An exposed tryptophan, a few small nonpolar side chains, two aspartates and an arginine share one patch of protein surface. A binder that covers this patch must displace water from all of them, which is favorable for the nonpolar groups but costly for the charges unless they find new partners. Our target, a eukaryotic thioredoxin, poses this problem across its loops and neighboring helices, and our binder is a nanobody.

Target sequence: MWQRITITMGGSVVYIKSEEQFNEIIGAGKPVVIDFTATWCGPCQRIAPFFEELSTKYPSVTFVKVDVDEMDTISGNCGVRCMPTFLVYKDGKAQADGRLEGASPDALEELVKKFA

Starting nanobody: EVQLVESGGGLVQPGGSLRLSCAASGRTDSLTAMAWFRQAPGQEREFVAGIILIGDLKLYADSVRGRFTNSRDNSKNTLYLQMNSLRAEDTAVYYCAAGEPLSRKRIRNPNLYDYWGQGTLVTVSS

Predicted structure:
């Protein structure tokens, strides 16, 4: 039995396609970690596989990606000034100690652990 | 506390070329984008070209694509606009702007830039 179990590392990351979807997710009751990203951002692309990995490791947290070109209103309202930026929402509110700027895997995992 | 100084404007014949420079000084390390805007008499300022500094993403207005090239040096202190194949409709005061817009859409919006130069006049006339 155990030898036949294949762990599929499919991403559980939600890609935001609308403001309505975003608002529903941040209000749904679980902590939310948001990855603000862009296709032209090298550091963002390099950390993306690790962000996906964390989404399977910490199922108590909802992992979300926001593309700043697709969802510029969301990124603007969240005060995104560099990339990648990671923000944590809990109970519909951005957490003051839930902001990380830059592509540090260790810092990102520490951020997720804090709210998991 | 960022100062921007444009130079390189002047009178040129149609089909000619000019290179504009924008020297930035002060506390430039928080800037995420720099751009060129232009304003003809009686018109609103319009986006010409811009750079999102992270990733070196260069963007152009449709009216100048293929004719103008935006660039900067390694120090990130000077933004250049190489203008080729100039036309009469390119006549305007050209402004350098700097600030924190972080998307393809936002970089084109003049209201999102905190710092502006005083402008340099480009006249294209035979």

Residues are numbered sequentially along each chain, not by an antibody convention. Every structure here is computed, and every effect on binding is a prediction from the modelled interface, not a measurement.

At the start, the nanobody's CDR2 loop lays Ile52 and Leu57 against the target's Trp40. CDR3 supplies the other main contacts through Glu100, Leu102, Ser103, Arg104 and Arg106, including salt bridges from Glu100 to the target's Arg81 and from Arg104 to its Asp69. Each design makes one or more swaps in the incumbent, the best design so far, and is compared with it.

Carrying lysine in place of Ser103, the nanobody is predicted to bind worse than the incumbent. The CDR3 serine sits against the target's Val68 and Asp69, whereas the lysine variant cannot be placed reliably. A positive charge looks attractive beside an aspartate, but this long side chain may lack room.

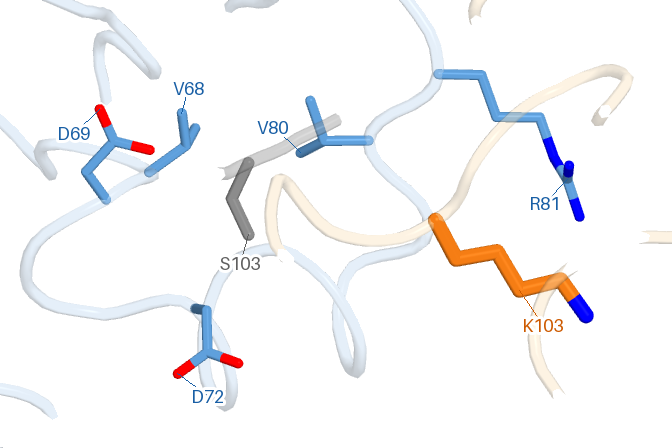
Lysine (orange) in place of Ser103 (gray), overlaid on the earlier pose, with the target's Val68, Asp69 and Asp72 among the residues in blue. The close-ups each come from a single predicted structure, whose polar contacts are dashed; a bond that most other predictions lack is treated as absent in the text.

With tyrosine in place of Arg106, the nanobody is expected to bind less tightly. The arginine rests against the target's Asp72, and without it the binding geometry becomes uncertain. An uncharged ring is probably a poor partner for that carboxylate.

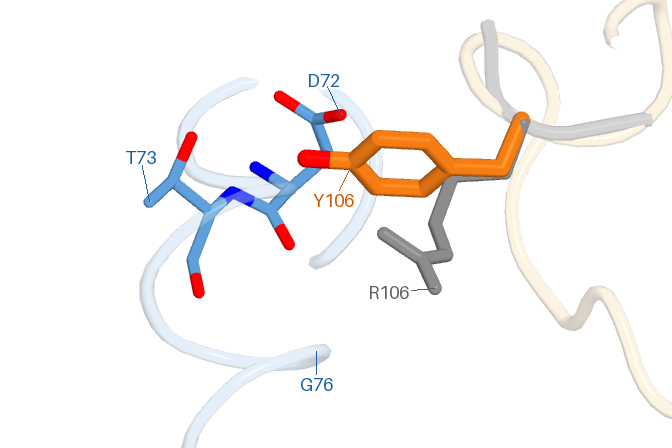
Tyrosine in place of Arg106, overlaid on the earlier pose beside the target's Asp72, Thr73 and Gly76.

All told, the design with asparagine in place of Leu102 binds more weakly in the prediction. Leucine lies along the target's Val80, Arg81 and Cys82, while asparagine yields no dependable arrangement. The two are similar in size, so the likely difficulty is burying a polar amide where hydrocarbon sat.

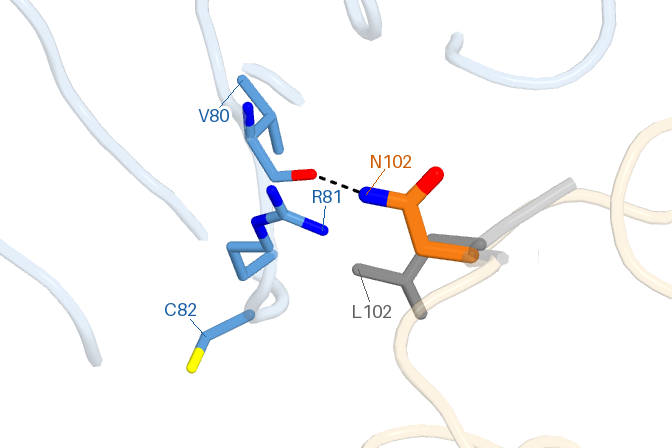
Asparagine in place of Leu102, with the target's Val80, Arg81 and Cys82.

Owing to serine in place of Arg104 together with threonine in place of Arg106, the modelled complex weakens. Arg104 touches the target's Trp40 and holds its Asp69 by both a salt bridge and a backbone hydrogen bond, while Arg106 meets its Asp72. With both charges removed, the docking is uncertain, and we cannot divide the cost between the swaps.

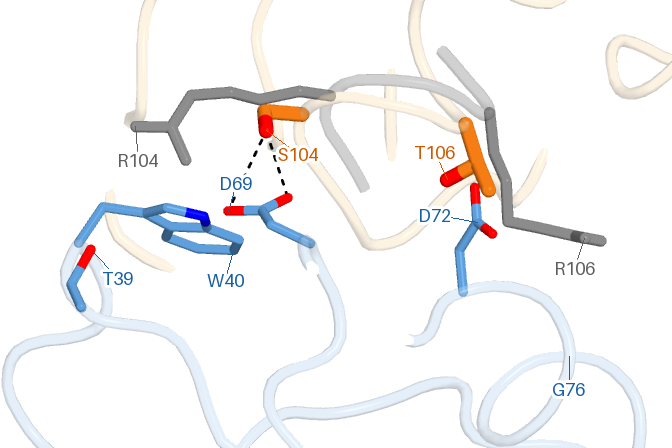
Serine in place of Arg104 and threonine in place of Arg106, near the target's Trp40, Asp69 and Asp72.

With arginine in place of Gly55, predicted binding weakens. This CDR2 glycine only grazes the target's Trp40, and the variant has no well-defined position on the target. Glycine takes up little space and permits unusual backbone angles, either of which could matter here.

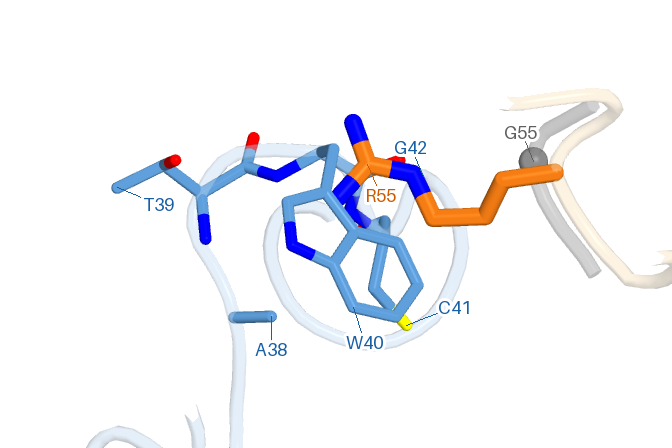
Arginine in place of Gly55, overlaid on the earlier pose near the target's Trp40, Cys41 and Gly42.

Carrying tryptophan in place of Leu57, the nanobody is computed to bind worse than the incumbent. Leucine already makes a nonpolar contact with the target's Trp40. A second indole might offer ring stacking, but no trustworthy complex emerges, perhaps because the rigid ring is harder to accommodate.

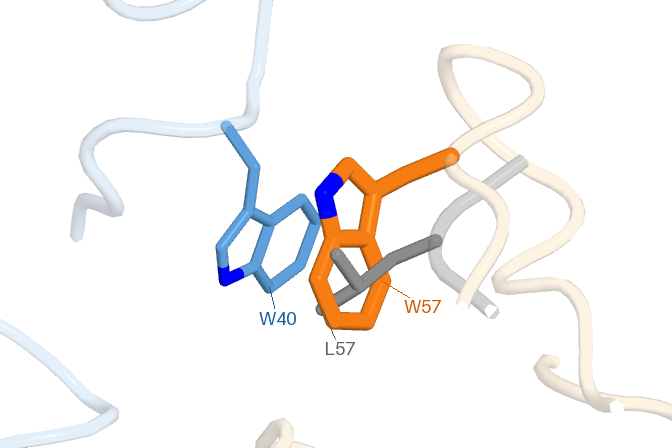
Tryptophan in place of Leu57, beside the target's Trp40.

With arginine in place of Leu102, the nanobody is expected to bind less tightly. Leucine's fit along the target's Val80 to Cys82 gives way to an unresolved interface. As with asparagine, a polar group seems unwelcome, and this one may also be repelled by the target's Arg81.

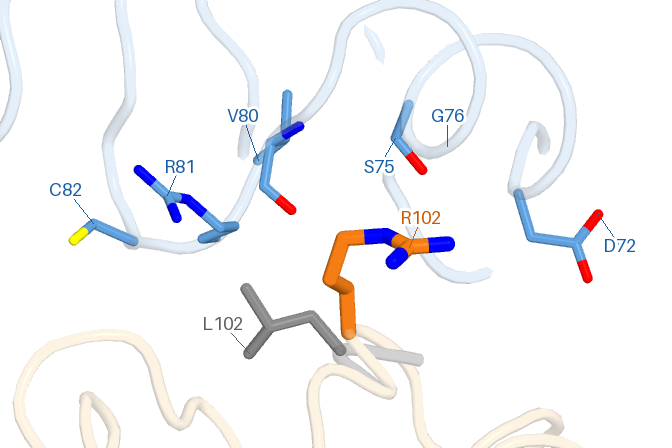
Arginine in place of Leu102, with target residues including Val80, Arg81 and Cys82.

All told, the design with serine in place of Thr32 is predicted to bind more strongly, and it becomes the incumbent. This CDR1 threonine merely brushes the target's Arg81, whereas serine forms a hydrogen bond to that residue's backbone. Both carry a hydroxyl, so shedding the methyl group presumably lets it reach a better position.

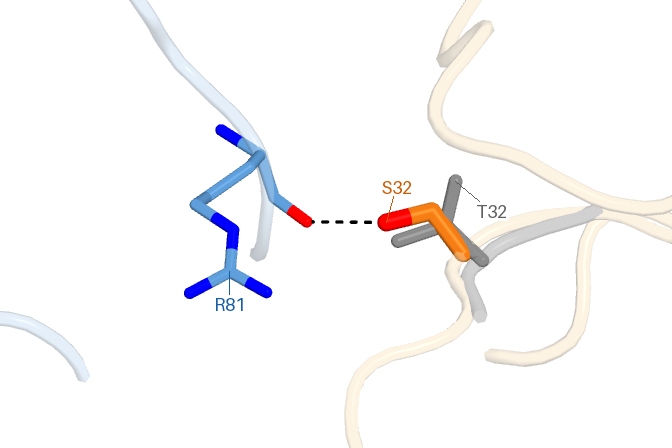
Serine in place of Thr32, beside the target's Arg81.

Owing to valine in place of Leu102, the modelled complex strengthens greatly, and this swap is carried forward with Ser32. Valine keeps the contacts with the target's Val80 and Arg81 but meets Met83 instead of Cys82. Elsewhere, the nanobody's Arg106 gains a hydrogen bond to the backbone of the target's Asp72. A shorter side chain that remains nonpolar may let CDR3 settle more snugly.

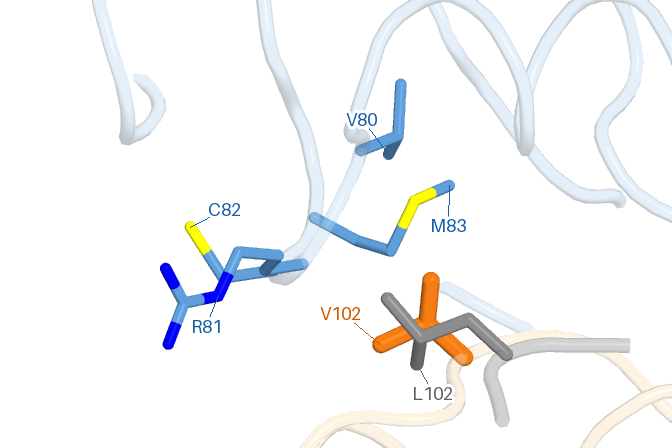
Valine in place of Leu102, with the target's Val80, Arg81, Cys82 and Met83.

With alanine in place of Ser32 and glutamine in place of Arg104, predicted binding weakens sharply. Alanine has no hydroxyl and loses the hydrogen bond to the target's Arg81 backbone. Glutamine keeps the backbone hydrogen bond to the target's Asp69, but trades the salt bridge for a neutral hydrogen bond. Either loss, or both, could explain the drop.

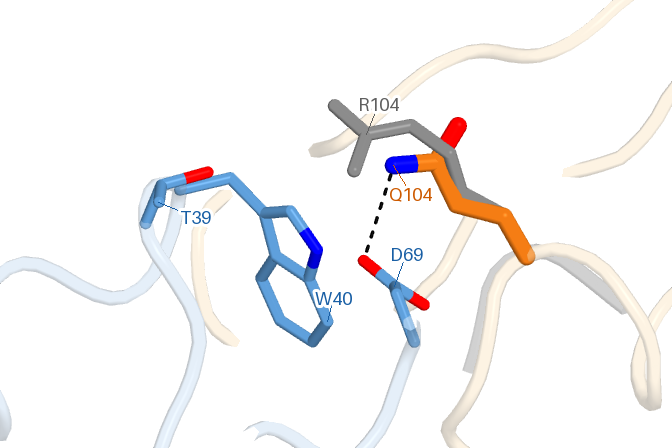
Glutamine in place of Arg104, with the target's Thr39, Trp40 and Asp69.

Carrying glutamate in place of Ser32, the nanobody is predicted to bind worse than the incumbent. Glutamate gives up the backbone hydrogen bond to the target's Arg81 and lies against its Cys82 without forming a salt bridge. In CDR3, Val102 also reaches that cysteine, and Lys105 pairs with the target's Asp72 while Ser103 loses its hydrogen bond to it. The gains apparently fail to repay the losses.

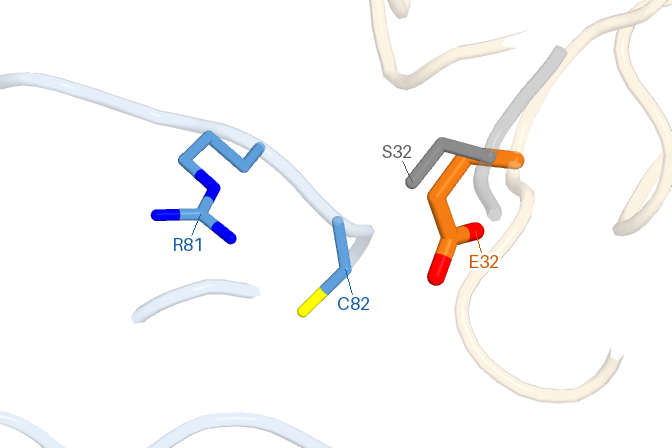
Glutamate in place of Ser32, with the target's Arg81 and Cys82.

With lysine in place of Ser103 and tyrosine in place of Arg106, the nanobody is expected to bind far less tightly. In the incumbent, Ser103 touches the target's Val68 and hydrogen-bonds to its Asp72, which Arg106 holds by a salt bridge and a backbone hydrogen bond. The variant finds no convincing placement. Each swap was unfavorable alone in the starting design, and combining them offers no rescue.

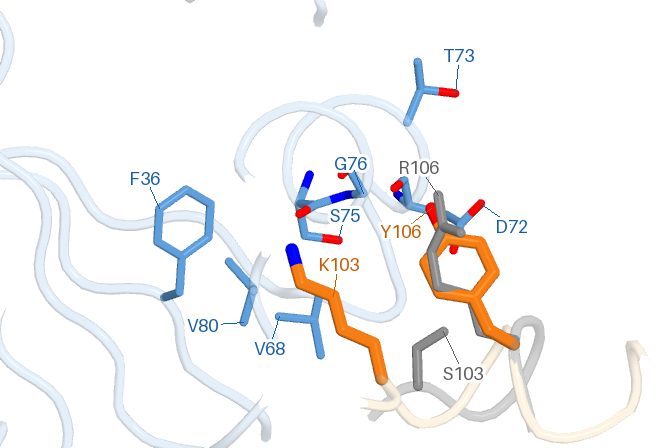
Lysine in place of Ser103 and tyrosine in place of Arg106, overlaid on the earlier pose near the target's Val68 and Asp72.

All told, the design with asparagine in place of Arg106 is computed to bind much more weakly. Arginine's hold on the target's Asp72 is gone, and the docking is again doubtful. Since neither a small amide nor a large ring substitutes well, this position probably needs positive charge as well as reach.

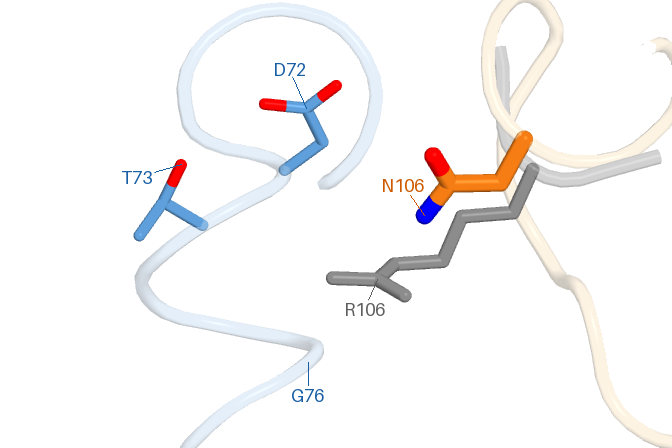
Asparagine in place of Arg106, near the target's Asp72, Thr73 and Gly76.

Owing to valine in place of Ile54 together with asparagine in place of Ser103, the modelled complex strengthens, and both swaps enter the incumbent. In CDR2, valine keeps isoleucine's contact with the target's Pro43 but meets Cys41 instead of Trp40. Asparagine preserves serine's contacts with the target's Val68 and Asp72, adds a hydrogen bond to the Val68 backbone and touches Asp69. A short amide, able to donate and accept hydrogen bonds, plausibly suits this spot better than lysine does.

The rest of CDR3 adjusts too: Val102 reaches the target's Cys82, and Lys105 forms a salt bridge with its Asp72, although Arg106 loses its bond to that residue's backbone. Neither swap is tested alone, so the credit belongs to the pair.

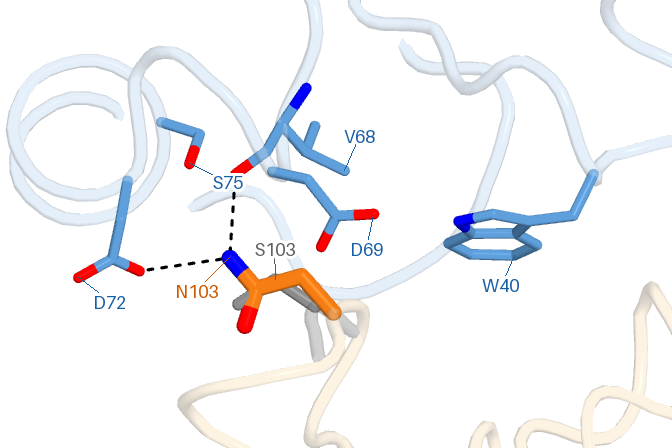
Asparagine in place of Ser103, with target residues including Val68, Asp69 and Asp72.

With asparagine in place of Gly55, predicted binding weakens severely. Glycine's glancing contact with the target's Trp40 is too slight to explain this, and the variant's position is too uncertain to read. Even a modest side chain may crowd the interface or distort CDR2.

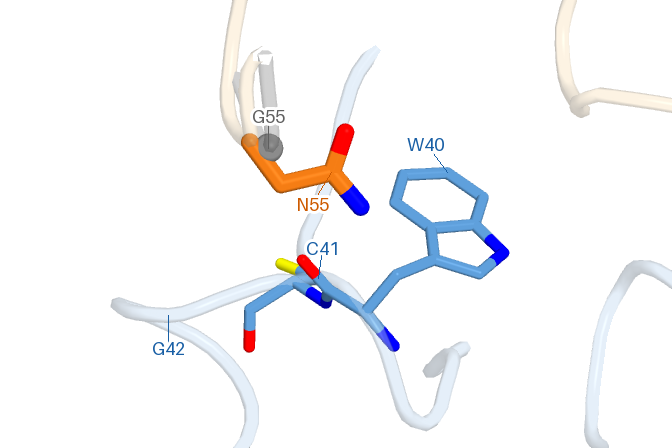
Asparagine in place of Gly55, overlaid on the earlier pose near the target's Trp40, Cys41 and Gly42.

Carrying tyrosine in place of Arg104, the nanobody is predicted to bind far worse than the incumbent. Arginine secures the target's Asp69 through both backbone and side chain, whereas tyrosine gives no reliable complex. Serine and glutamine here also belonged to weaker designs, and this isolated swap supports the inference that the charge matters.

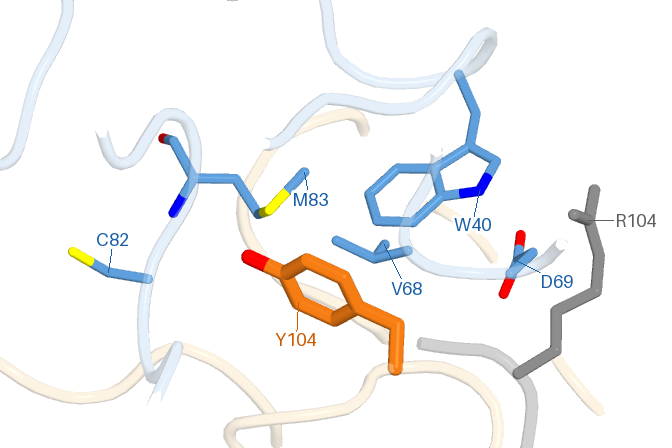
Tyrosine in place of Arg104, overlaid on the earlier pose near the target's Trp40, Val68 and Asp69.

With valine in place of Ile52 and serine in place of Glu100, the nanobody is expected to bind less tightly. Valine still touches the target's Trp40. Glu100 by now contacts the target's Arg81 without a salt bridge; serine adds a hydrogen bond to that arginine, and the nanobody's Asp114 pairs with it too. These contacts do not explain the decline, and neither swap can be singled out.

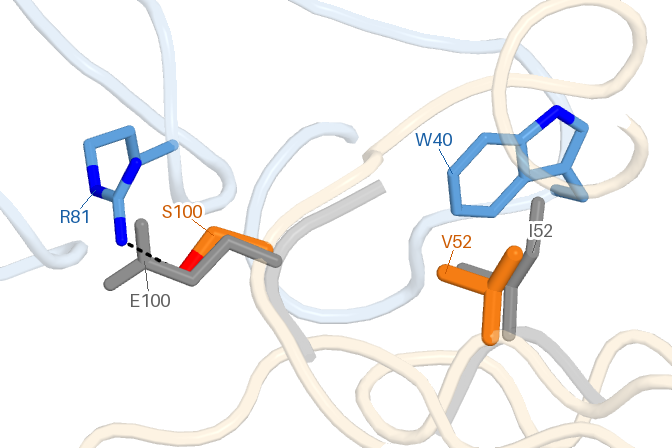
Valine in place of Ile52 and serine in place of Glu100, with the target's Trp40 and Arg81.

All told, the design with tryptophan in place of Gly55 binds far more weakly in the prediction. Where glycine skims the target's Trp40, the bulky indole leaves the binding geometry undefined. Charged, polar and aromatic replacements all fare poorly, suggesting that glycine's small size or backbone freedom is what counts.

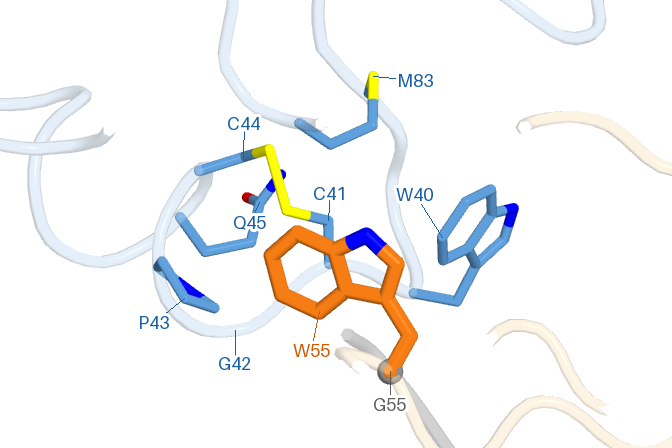
Tryptophan in place of Gly55, overlaid on the earlier pose near the target's Trp40 through Gln45 and Met83.

The best design overall therefore carries Ser32, Val54, Val102 and Asn103. It is predicted to bind far better than the starting nanobody, with an interface that is modelled with confidence.

Best design: EVQLVESGGGLVQPGGSLRLSCAASGRTDSLSAMAWFRQAPGQEREFVAGIILVGDLKLYADSVRGRFTNSRDNSKNTLYLQMNSLRAEDTAVYYCAAGEPVNRKRIRNPNLYDYWGQGTLVTVSS

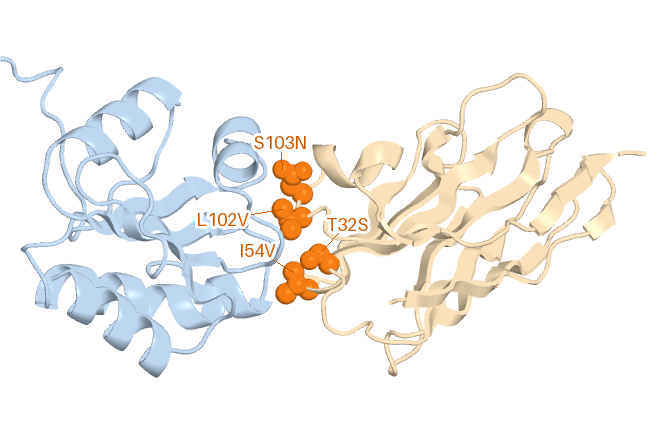
The whole final complex, with the target in pale blue, the nanobody in pale orange and the changed side chains as orange spheres.

What does this target want from a binder? The predictions favor compact nonpolar side chains on its nonpolar surfaces. The nanobody's Val102, lying along the target's Val80 to Met83, is the clearest case, while its Ile52 and Leu57 cover the target's Trp40 and its Val54 meets Cys41 and Pro43. At the target's aspartates, they favor long, positive side chains: Arg104 for Asp69, and Arg106, accompanied by Lys105, for Asp72. They also favor short polar groups that reach the target's backbone, with Ser32 at Arg81, whose other partners include Glu100, and, on the evidence of a paired swap, Asn103 at Val68.

The predictions argue against replacing the nanobody's Gly55, neutralizing Arg104 or Arg106, or putting a polar group at position 102. They likewise disfavor tryptophan at 57, lysine at 103 and glutamate at 32, where extra bulk or a seemingly complementary charge does worse than a smaller residue that fits.